# Reading a Binder Interface One Substitution at a Time

The surface in question is a mostly greasy face of neighboring strands, edged by loops that carry charged side chains. It belongs to a Peptidase S24/S26A/S26B/S26C domain-containing protein from Alistipes, a family that includes signal peptidases and LexA-like repressors. An 84-residue minibinder covers this face. Every structure and binding effect described here is computed; none has been measured in a laboratory.

Target sequence: MSKEEVKITLLRAQTDTHVDLPLVGSGVSAGFPSPADDFIEGSIDLNKLLIRDPAATFFARVAGDSMRDDGIYDGNLLVVEKKMKPCEGDIVVCYLNGEFTLKRLEHHDDKIFLMPANPKYQPIEVSPDDELIVWGTVIASINLF

Starting binder sequence: SKYGERMEFPFISLPLMLEFMMDVFLSEKRRLKKKRGILSKEEIREKLRKLREKFRKILEEQGLGEDPDVKKMLEEMKKEIEDV

A model of the two together, with the target as the first chain:
Amino acid sequence: MSKEEVKITLLRAQTDTHVDLPLVGSGVSAGFPSPADDFIEGSIDLNKLLIRDPAATFFARVAGDSMRDDGIYDGNLLVVEKKMKPCEGDIVVCYLNGEFTLKRLEHHDDKIFLMPANPKYQPIEVSPDDELIVWGTVIASINLF
Amino acid sequence: SKYGERMEFPFISLPLMLEFMMDVFLSEKRRLKKKRGILSKEEIREKLRKLREKFRKILEEQGLGEDPDVKKMLEEMKKEIEDV
């Protein structure tokens, strides 16, 4: 991270807006006429789907491709939830040795590894001498075309 | 970034942002203190003062320069600099 290129925009999370979209409880076959309307069993509220705890939720825009093979692309907007203890296999937004990074958290042999999902990048072993701060776990990645 | 990403945080609450700013500040203080064989105490203080000023400017640009929690965080950073 360049020290002068951290850009932070403060916005209150809007969590009281309700948008109902039909959910289909069974699979839908694309390209054929279907009784899919017969399977609509409810609605989806995207805020409720994406934001479990508004006070602990923030959004991060990623520039880079180290998690490409896990479906996180350059320019994606991440929905991130602050956790005190991330779980094995979580994709974490963290601050390591003065740099922000996005990696999968894994434990091997009592050691912590930050794993990319892109062959161009090497796993990062986190040592006791490293300054690792995990800010949160990625709940969703949004790719807007 | 040497890890392949650059991150921006376009939507974050003030409490979380202040927590993260303090996290970054303390992490940088610890990293700089590990370099005491290369950096003097005053050099470390100056680097931390610059970091604190960058955070202050970001918050001021958002209209938050007079927020009590912002002032408290900035004062805590000042004390941490003096404790180097």
């Amino acid at each position: 991270m360049s020290k002068e290129e951290v850009k932070i925009t403060l916005l209150r999370a809007q969590t009281d807006t309700h948008v109902d979209l039909p959910l289909v409880g069974s699979g839908v076959s694309a390209g054929f006429p279907s009784p899919a309307d017969d399977f609509i069993e409810g609605s989806i509220d995207l805020n409720k789907l994406l934001i479990r705890d508004p006070a602990a939720t923030f959004f991060a825009r990623v520039a880079g491709d180290s998690m490409r093979d896990d479906g996180i692309y350059d320019g994606n907007l991440l929905v991130v939830e602050k956790k005190m203890k991330p779980c094995e296999g979580d994709i974490v937004v963290c601050y390591l040795n003065g740099e922000f990074t996005l990696k999968r958290l894994e434990h091997h042999d009592d050691k912590i590894f930050l794993m990319p999902a892109n062959p161009k990048y090497q796993p990062i072993e986190v040592s006791p001498d490293d300054e690792l701060i995990v800010w949160g776990t990625v709940i969703a990645s949004i790719n807007l075309f | 970034s040497k890890y392949g990403e650059r991150m921006e945080f376009p939507f974050i609450s003030l409490p979380l942002m202040l927590e993260f700013m303090m996290d970054v500040f303390l992490s940088e203080k610890r990293r700089l203190k590990k370099k005491r064989g290369i950096l003097s105490k005053e050099e470390i203080r100056e680097k931390l003062r610059k970091l604190r000023e960058k955070f202050r400017k970001i918050l001021e640009e958002q209209g938050l320069g007079e927020d009590p929690d912002v002032k408290k965080m900035l004062e805590e950073m000042k004390k941490e600099i003096e404790d180097v």

In the starting model, the target's I8, L10, F58, F100 and W135 supply much of the greasy surface, while K82, K103 and E131 offer charge around it. The binder lays a short strand, roughly residues 6 to 11, beside the target's strand at F59, R61 and A63. Its first helix crosses the greasy face, and its second helix reaches the edge near the target's L10. Each design below changes the best design so far, which at first is the starting binder.

## 1. Q62Y

Binder residue Q62 sits on the second helix, against the target's L10. The substitution swaps its polar side chain for a larger aromatic one. Does the Q62Y variant weaken or strengthen the association of the binder with the target?

It is predicted to do neither. Y62 still rests on L10, and a contact between the binder's R6 and the target's A63 disappears. The ring probably adds little because it meets the same neighbor as before. The starting binder remains the best design so far.

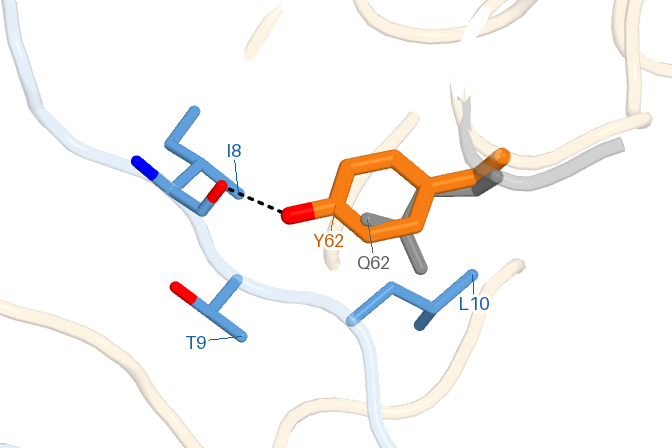
Close-up of Q62Y, with the old side chain in gray, the new one in orange and the target's I8, T9 and L10 in blue. In every panel, a dashed line is a polar contact in that particular model; a bond that most other predictions lack is treated as absent in the text.

## 2. F20D

On the binder's first helix, F20 lies against the target's F58 and W135. The substitution puts a short, negatively charged side chain there. Is the F20D variant a stronger binder?

No, it is predicted to be a far weaker one. The model doesn't place this variant reliably on the target, so its new contacts can't be read. The likely problem is a charge facing two aromatic residues. F20 stays.

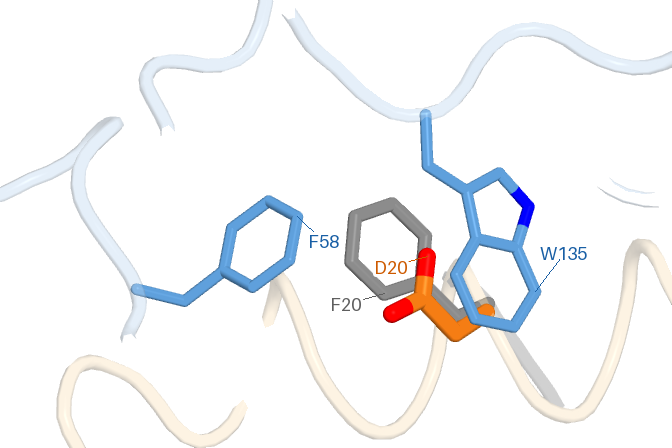
Close-up of F20D, laid onto the earlier design's pose, with the target's F58 and W135.

## 3. P10E

Binder residue P10 is in the strand, touching the target's A60 and R61. I'm planning to introduce P10E. What happens to binding?

Binding is predicted to increase, and by a large margin. E10 forms a backbone hydrogen bond with the target's F59 and a salt bridge with R61, and it also touches L11. Nearby, the binder's F11 gains a backbone bond with the target's T9. A likely reason is that proline's backbone is poorly suited to strand pairing, while glutamate's is not; the salt bridge may help too. P10E is carried forward.

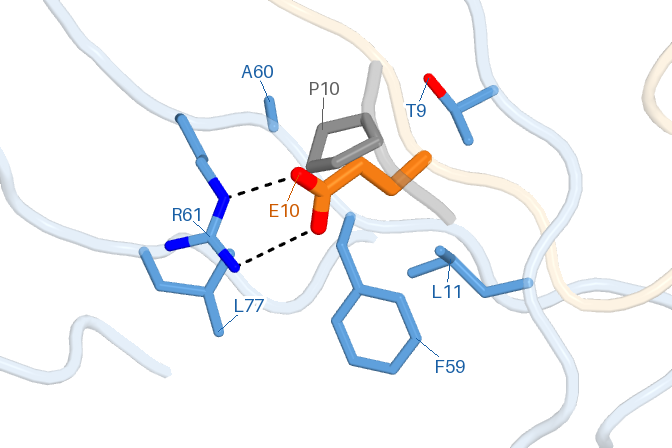
Close-up of P10E, with the target's T9, L11, F59, A60, R61 and L77.

## 4. F20L

Back to position 20, where the binder's phenylalanine now touches the target's I8, F100 and W135. Leucine is smaller and not aromatic, but still greasy. If you can, please tell me: with the F20L variant, does the binder become less sticky toward the target?

No, it is predicted to become stickier. L20 touches F58, K82 and W135, and elsewhere the binder's F9 gains I8 and its F11 gains W135. Perhaps the smaller side chain lets its neighbors settle more closely, though the contacts don't prove it. F20L joins P10E in the best design so far.

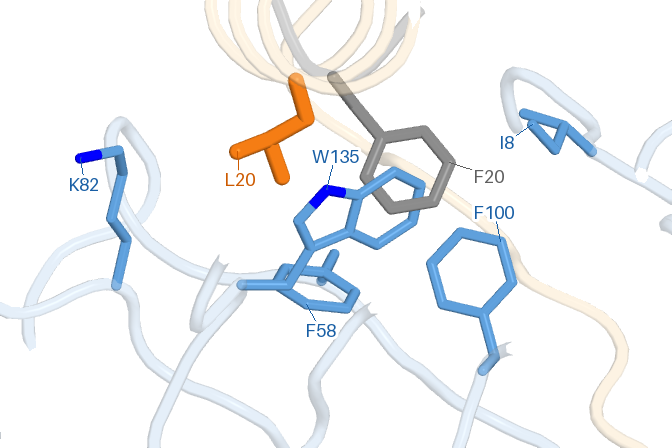
Close-up of F20L, with the target's I8, F58, K82, F100 and W135.

## 5. L64V

Binder residue L64, in a loop after the second helix, touches the target's L10. Valine is greasy too, only smaller. Does L64V weaken or strengthen binding to the target?

Neither; predicted binding holds steady. V64 keeps its contact with L10, though the binder's Q62 loses a hydrogen bond to the backbone of I8. The retained greasy contact probably explains the small effect. L64 stays.

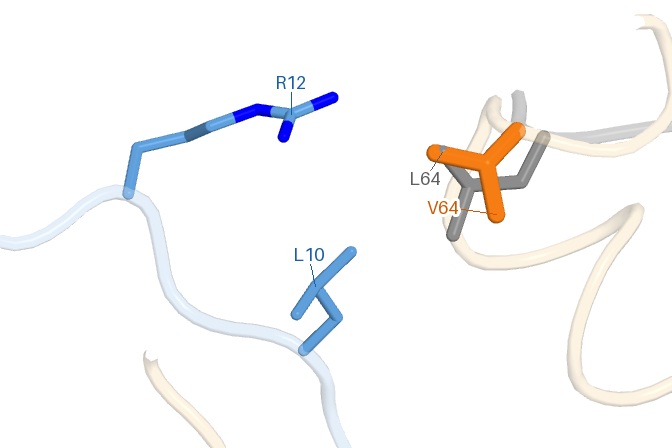
Close-up of L64V, with the target's L10 and R12.

## 6. L16I

Near the start of the first helix, the binder's L16 touches the target's A56, T57, F58 and K82. Isoleucine has the same size and greasiness but a different shape. Does L16I make the binder–target association less stable?

Yes, the association is predicted to become far less stable. I16 reaches only A55 and A56, losing F58 and K82 among others, and the binder's L20 also lets go of K82. Since size and polarity hardly change, side-chain shape is the likely culprit. L16 stays.

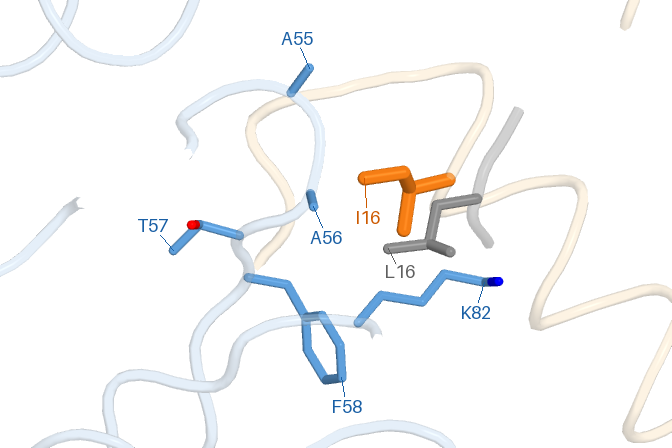
Close-up of L16I, with the target's A55, A56, T57, F58 and K82.

## 7. F55Y

Binder residue F55, on the second helix, makes only glancing contact with the target's I8. The substitution adds a hydroxyl group to its ring. Does the F55Y variant weaken or strengthen the association of the binder with the target?

Neither, according to the prediction. Y55 has the same slight contact with I8, so the added polarity probably has little to act on. F55 stays.

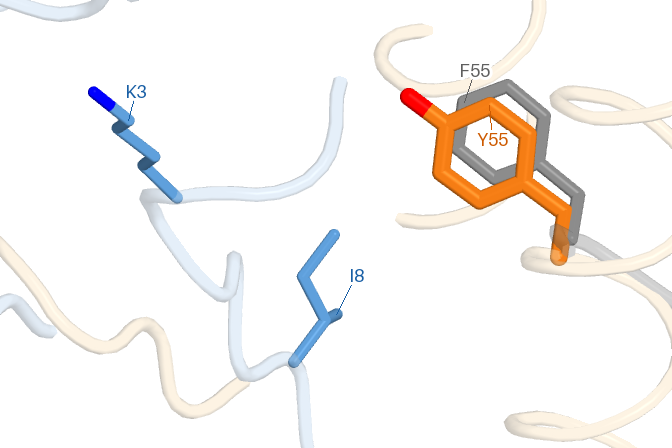
Close-up of F55Y, with the target's K3 and I8.

## 8. S27N

Farther along the first helix, the binder's S27 touches the target's Y95 and I133. Asparagine is also polar, but longer. Is the S27N variant a stronger binder?

No, it is predicted to bind about as well. N27 keeps both neighbors and adds contact with E131. That extra reach seems to be worth little here. S27 stays.

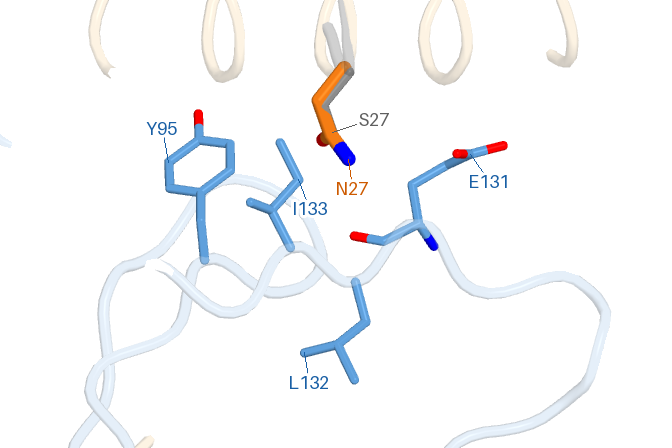
Close-up of S27N, with the target's Y95, E131, L132 and I133.

## 9. M17K

The binder's M17, on the first helix, sits against the target's I8 and L10. I'm planning to introduce M17K, which brings a positive charge. What happens to binding?

Binding is predicted to decrease sharply. K17 finds no lasting contact on the target, and the nearby strand loosens: the binder's F9 loses its backbone bond with the target's K7. A charged side chain probably pays a price beside such greasy neighbors. M17 stays.

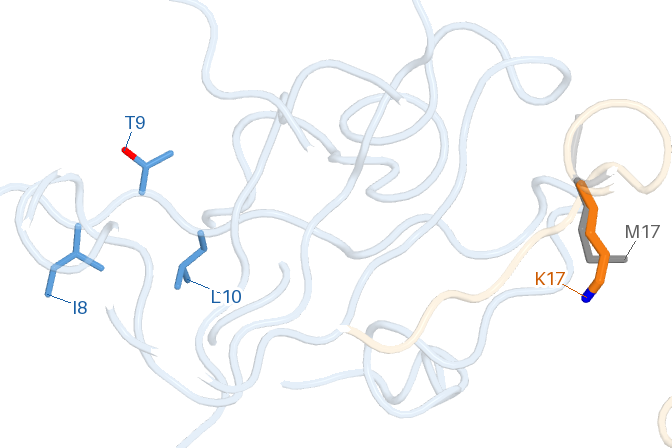
Close-up of M17K, with the target's I8, T9 and L10.

## 10. S1P

At the binder's first residue, S1 hydrogen-bonds to the target's E99. Proline can't offer the same polar side chain. If you can, please tell me: with the S1P variant, does the binder become less sticky toward the target?

No, it is predicted to be equally sticky. P1 makes no stable contact, so the lost hydrogen bond probably contributed little at this chain end. S1 stays.

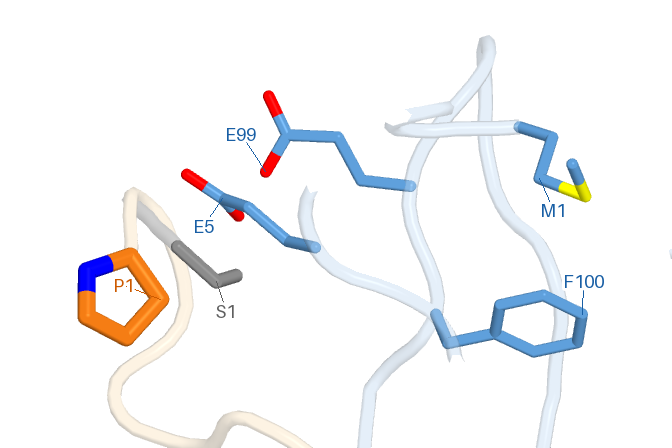
Close-up of S1P, with the target's M1, E5, E99 and F100.

## 11. M7F

In the binder's strand, M7 touches the target's V62, V93, F100, T101 and L102. The substitution replaces a flexible greasy side chain with an aromatic one. Does M7F weaken or strengthen binding to the target?

It strengthens it, by prediction. F7 gives up V93 but keeps its other neighbors, and its backbone bonds with the target's E5 and K7. The binder's S1 and R6 now meet the target's E5 as well, while the binder's E10 loses R61. An aromatic ring plausibly suits this greasy stretch. M7F joins P10E and F20L in the best design so far.

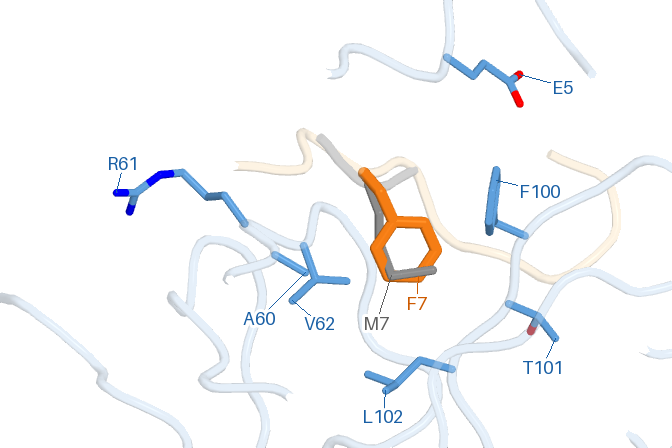
Close-up of M7F, with the target's E5, A60, R61, V62, F100, T101 and L102.

## 12. E19V

Binder residue E19, on the first helix, forms a salt bridge with the target's K82. Valine can't. Does E19V make the binder–target association less stable?

No, its predicted stability is about the same. V19 has no steady partner on the target, and a few backbone bonds shift near the binder's first residues. The salt bridge is probably worth little to the computed binding. E19 stays.

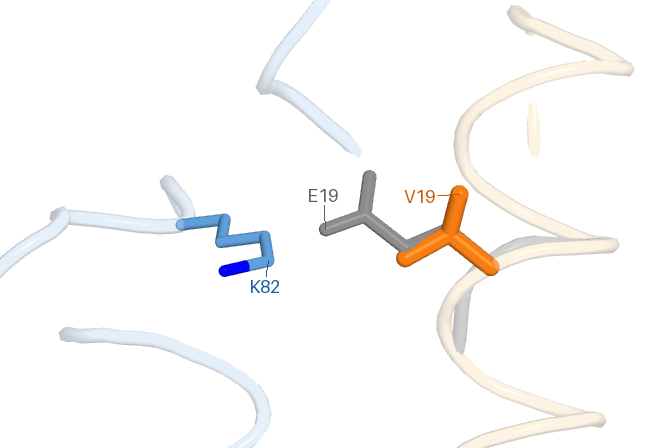
Close-up of E19V, with the target's K82.

## 13. E10S

The binder's E10 now touches the target's L11 and shares a backbone hydrogen bond with F59; its salt bridge with R61 is no longer present. Serine is smaller and uncharged. Does the E10S variant weaken or strengthen the association of the binder with the target?

It is expected to do neither. S10 keeps both the L11 contact and the backbone bond. This suggests that the backbone pairing matters more here than glutamate's charge. E10 stays.

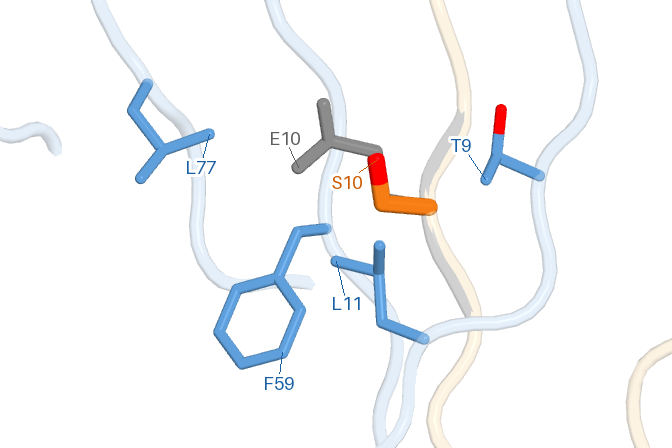
Close-up of E10S, with the target's T9, L11, F59 and L77.

## 14. I58M

On the second helix, the binder's I58 touches the target's I8. Methionine is greasy as well, but more flexible. Is the I58M variant a stronger binder?

No, the prediction has it binding about as well. M58 still meets I8, so one greasy side chain probably stands in for the other. I58 stays.

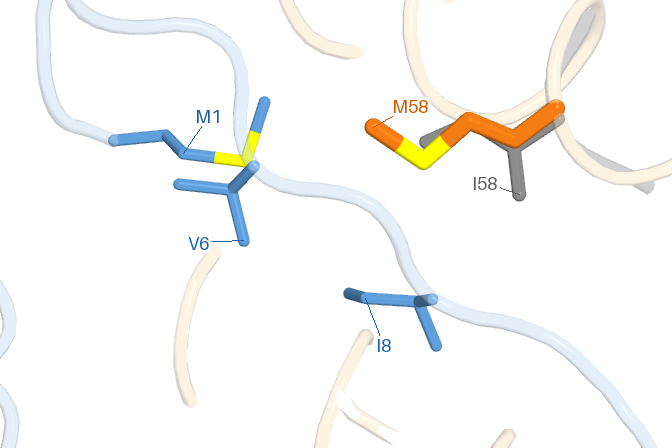
Close-up of I58M, with the target's M1, V6 and I8.

## 15. F9W

The binder's F9 lies mid-strand among the target's V6, I8, F58, A60, V93, F100 and W135, with backbone bonds to K7 and T9. I'm planning to introduce F9W, a bigger aromatic. What happens to binding?

Binding is predicted to decrease plainly. W9 loses V6 but keeps its other neighbors and both backbone bonds, while the binder's F7 loses its bond with K7. The larger ring system may simply be too bulky for such crowded surroundings. F9 stays.

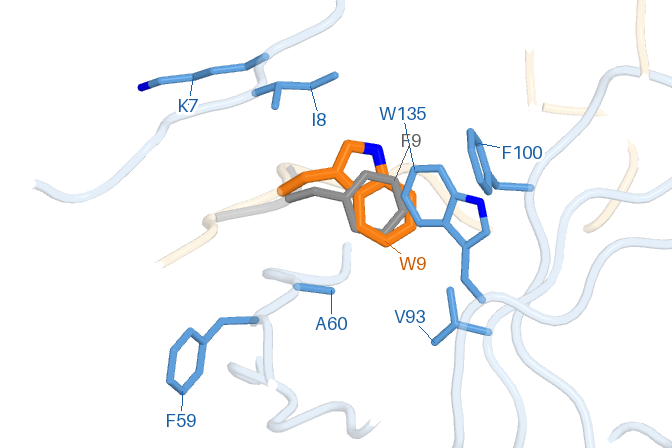
Close-up of F9W, with the target's K7, I8, F59, A60, V93, F100 and W135.

## 16. S27G

Position 27 again: the binder's S27 touches the target's Y95 and I133, and glycine removes the side chain altogether. If you can, please tell me: with the S27G variant, does the binder become less sticky toward the target?

No, it is modelled as equally sticky. G27 only grazes E131 and I133, while the binder's V24 gains F100. The serine side chain probably contributes little. S27 stays.

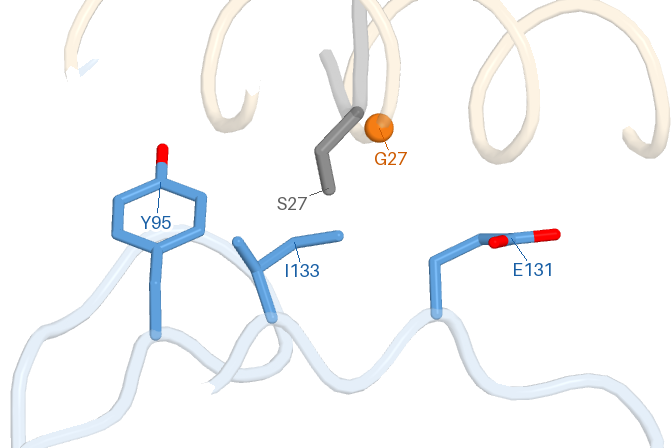
Close-up of S27G, with the target's Y95, E131 and I133.

## 17. F55K

The binder's F55 now rests against the target's M1. Lysine trades its ring for a positive charge. Does F55K weaken or strengthen binding to the target?

Neither; predicted binding stays steady. K55 holds no lasting contact, and the binder's Y3 gains a hydrogen bond to the backbone of L96. Position 55 probably lies too near the edge for the charge to matter much. F55 stays.

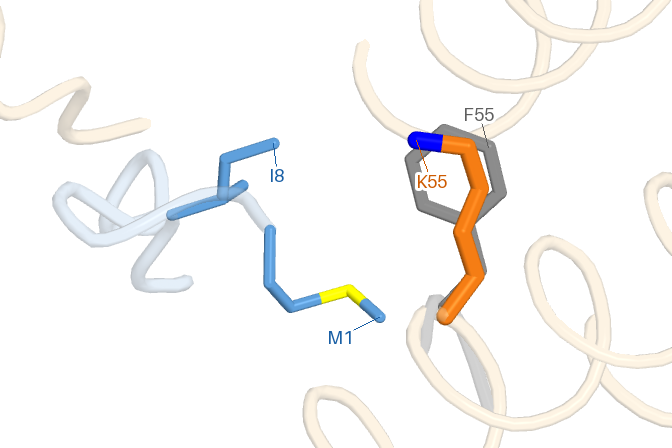
Close-up of F55K, with the target's M1 and I8.

## What this target wants from a binder

The overall best design carries P10E, F20L and M7F, and its predicted binding is far stronger than the starting binder's.

Final binder sequence: SKYGERFEFEFISLPLMLELMMDVFLSEKRRLKKKRGILSKEEIREKLRKLREKFRKILEEQGLGEDPDVKKMLEEMKKEIEDV

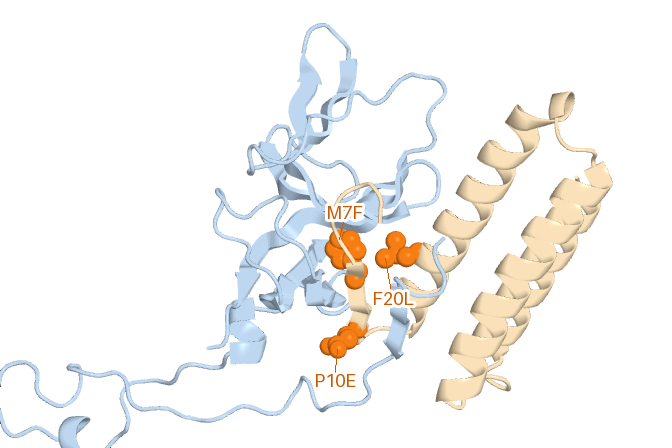
The whole final complex, with the target in pale blue, the binder in pale orange and the side chains that differ from the start as orange spheres.

The predictions favor a binder that keeps the middle of this surface greasy and its shapes well matched. On the first helix, position 20 wants an uncharged, greasy side chain, with leucine ahead of phenylalanine and aspartate very costly. Position 16 favors leucine over isoleucine, so greasiness alone isn't enough. Position 17 favors methionine and tolerates lysine badly.

On the strand, position 7 favors phenylalanine over methionine, and position 9 favors phenylalanine over the bulkier tryptophan. Position 10 should avoid proline; glutamate and serine are predicted to serve about equally well, which points to backbone pairing.

Elsewhere there is more freedom. The substitutions tried at positions 1, 19, 27, 55, 58, 62 and 64 barely move the prediction, even when a hydrogen bond or salt bridge is lost. Other contacts, such as the binder's E5 with the target's K103 and its R30 and K34 with E131, look sensible by charge but were never varied, so their worth remains open.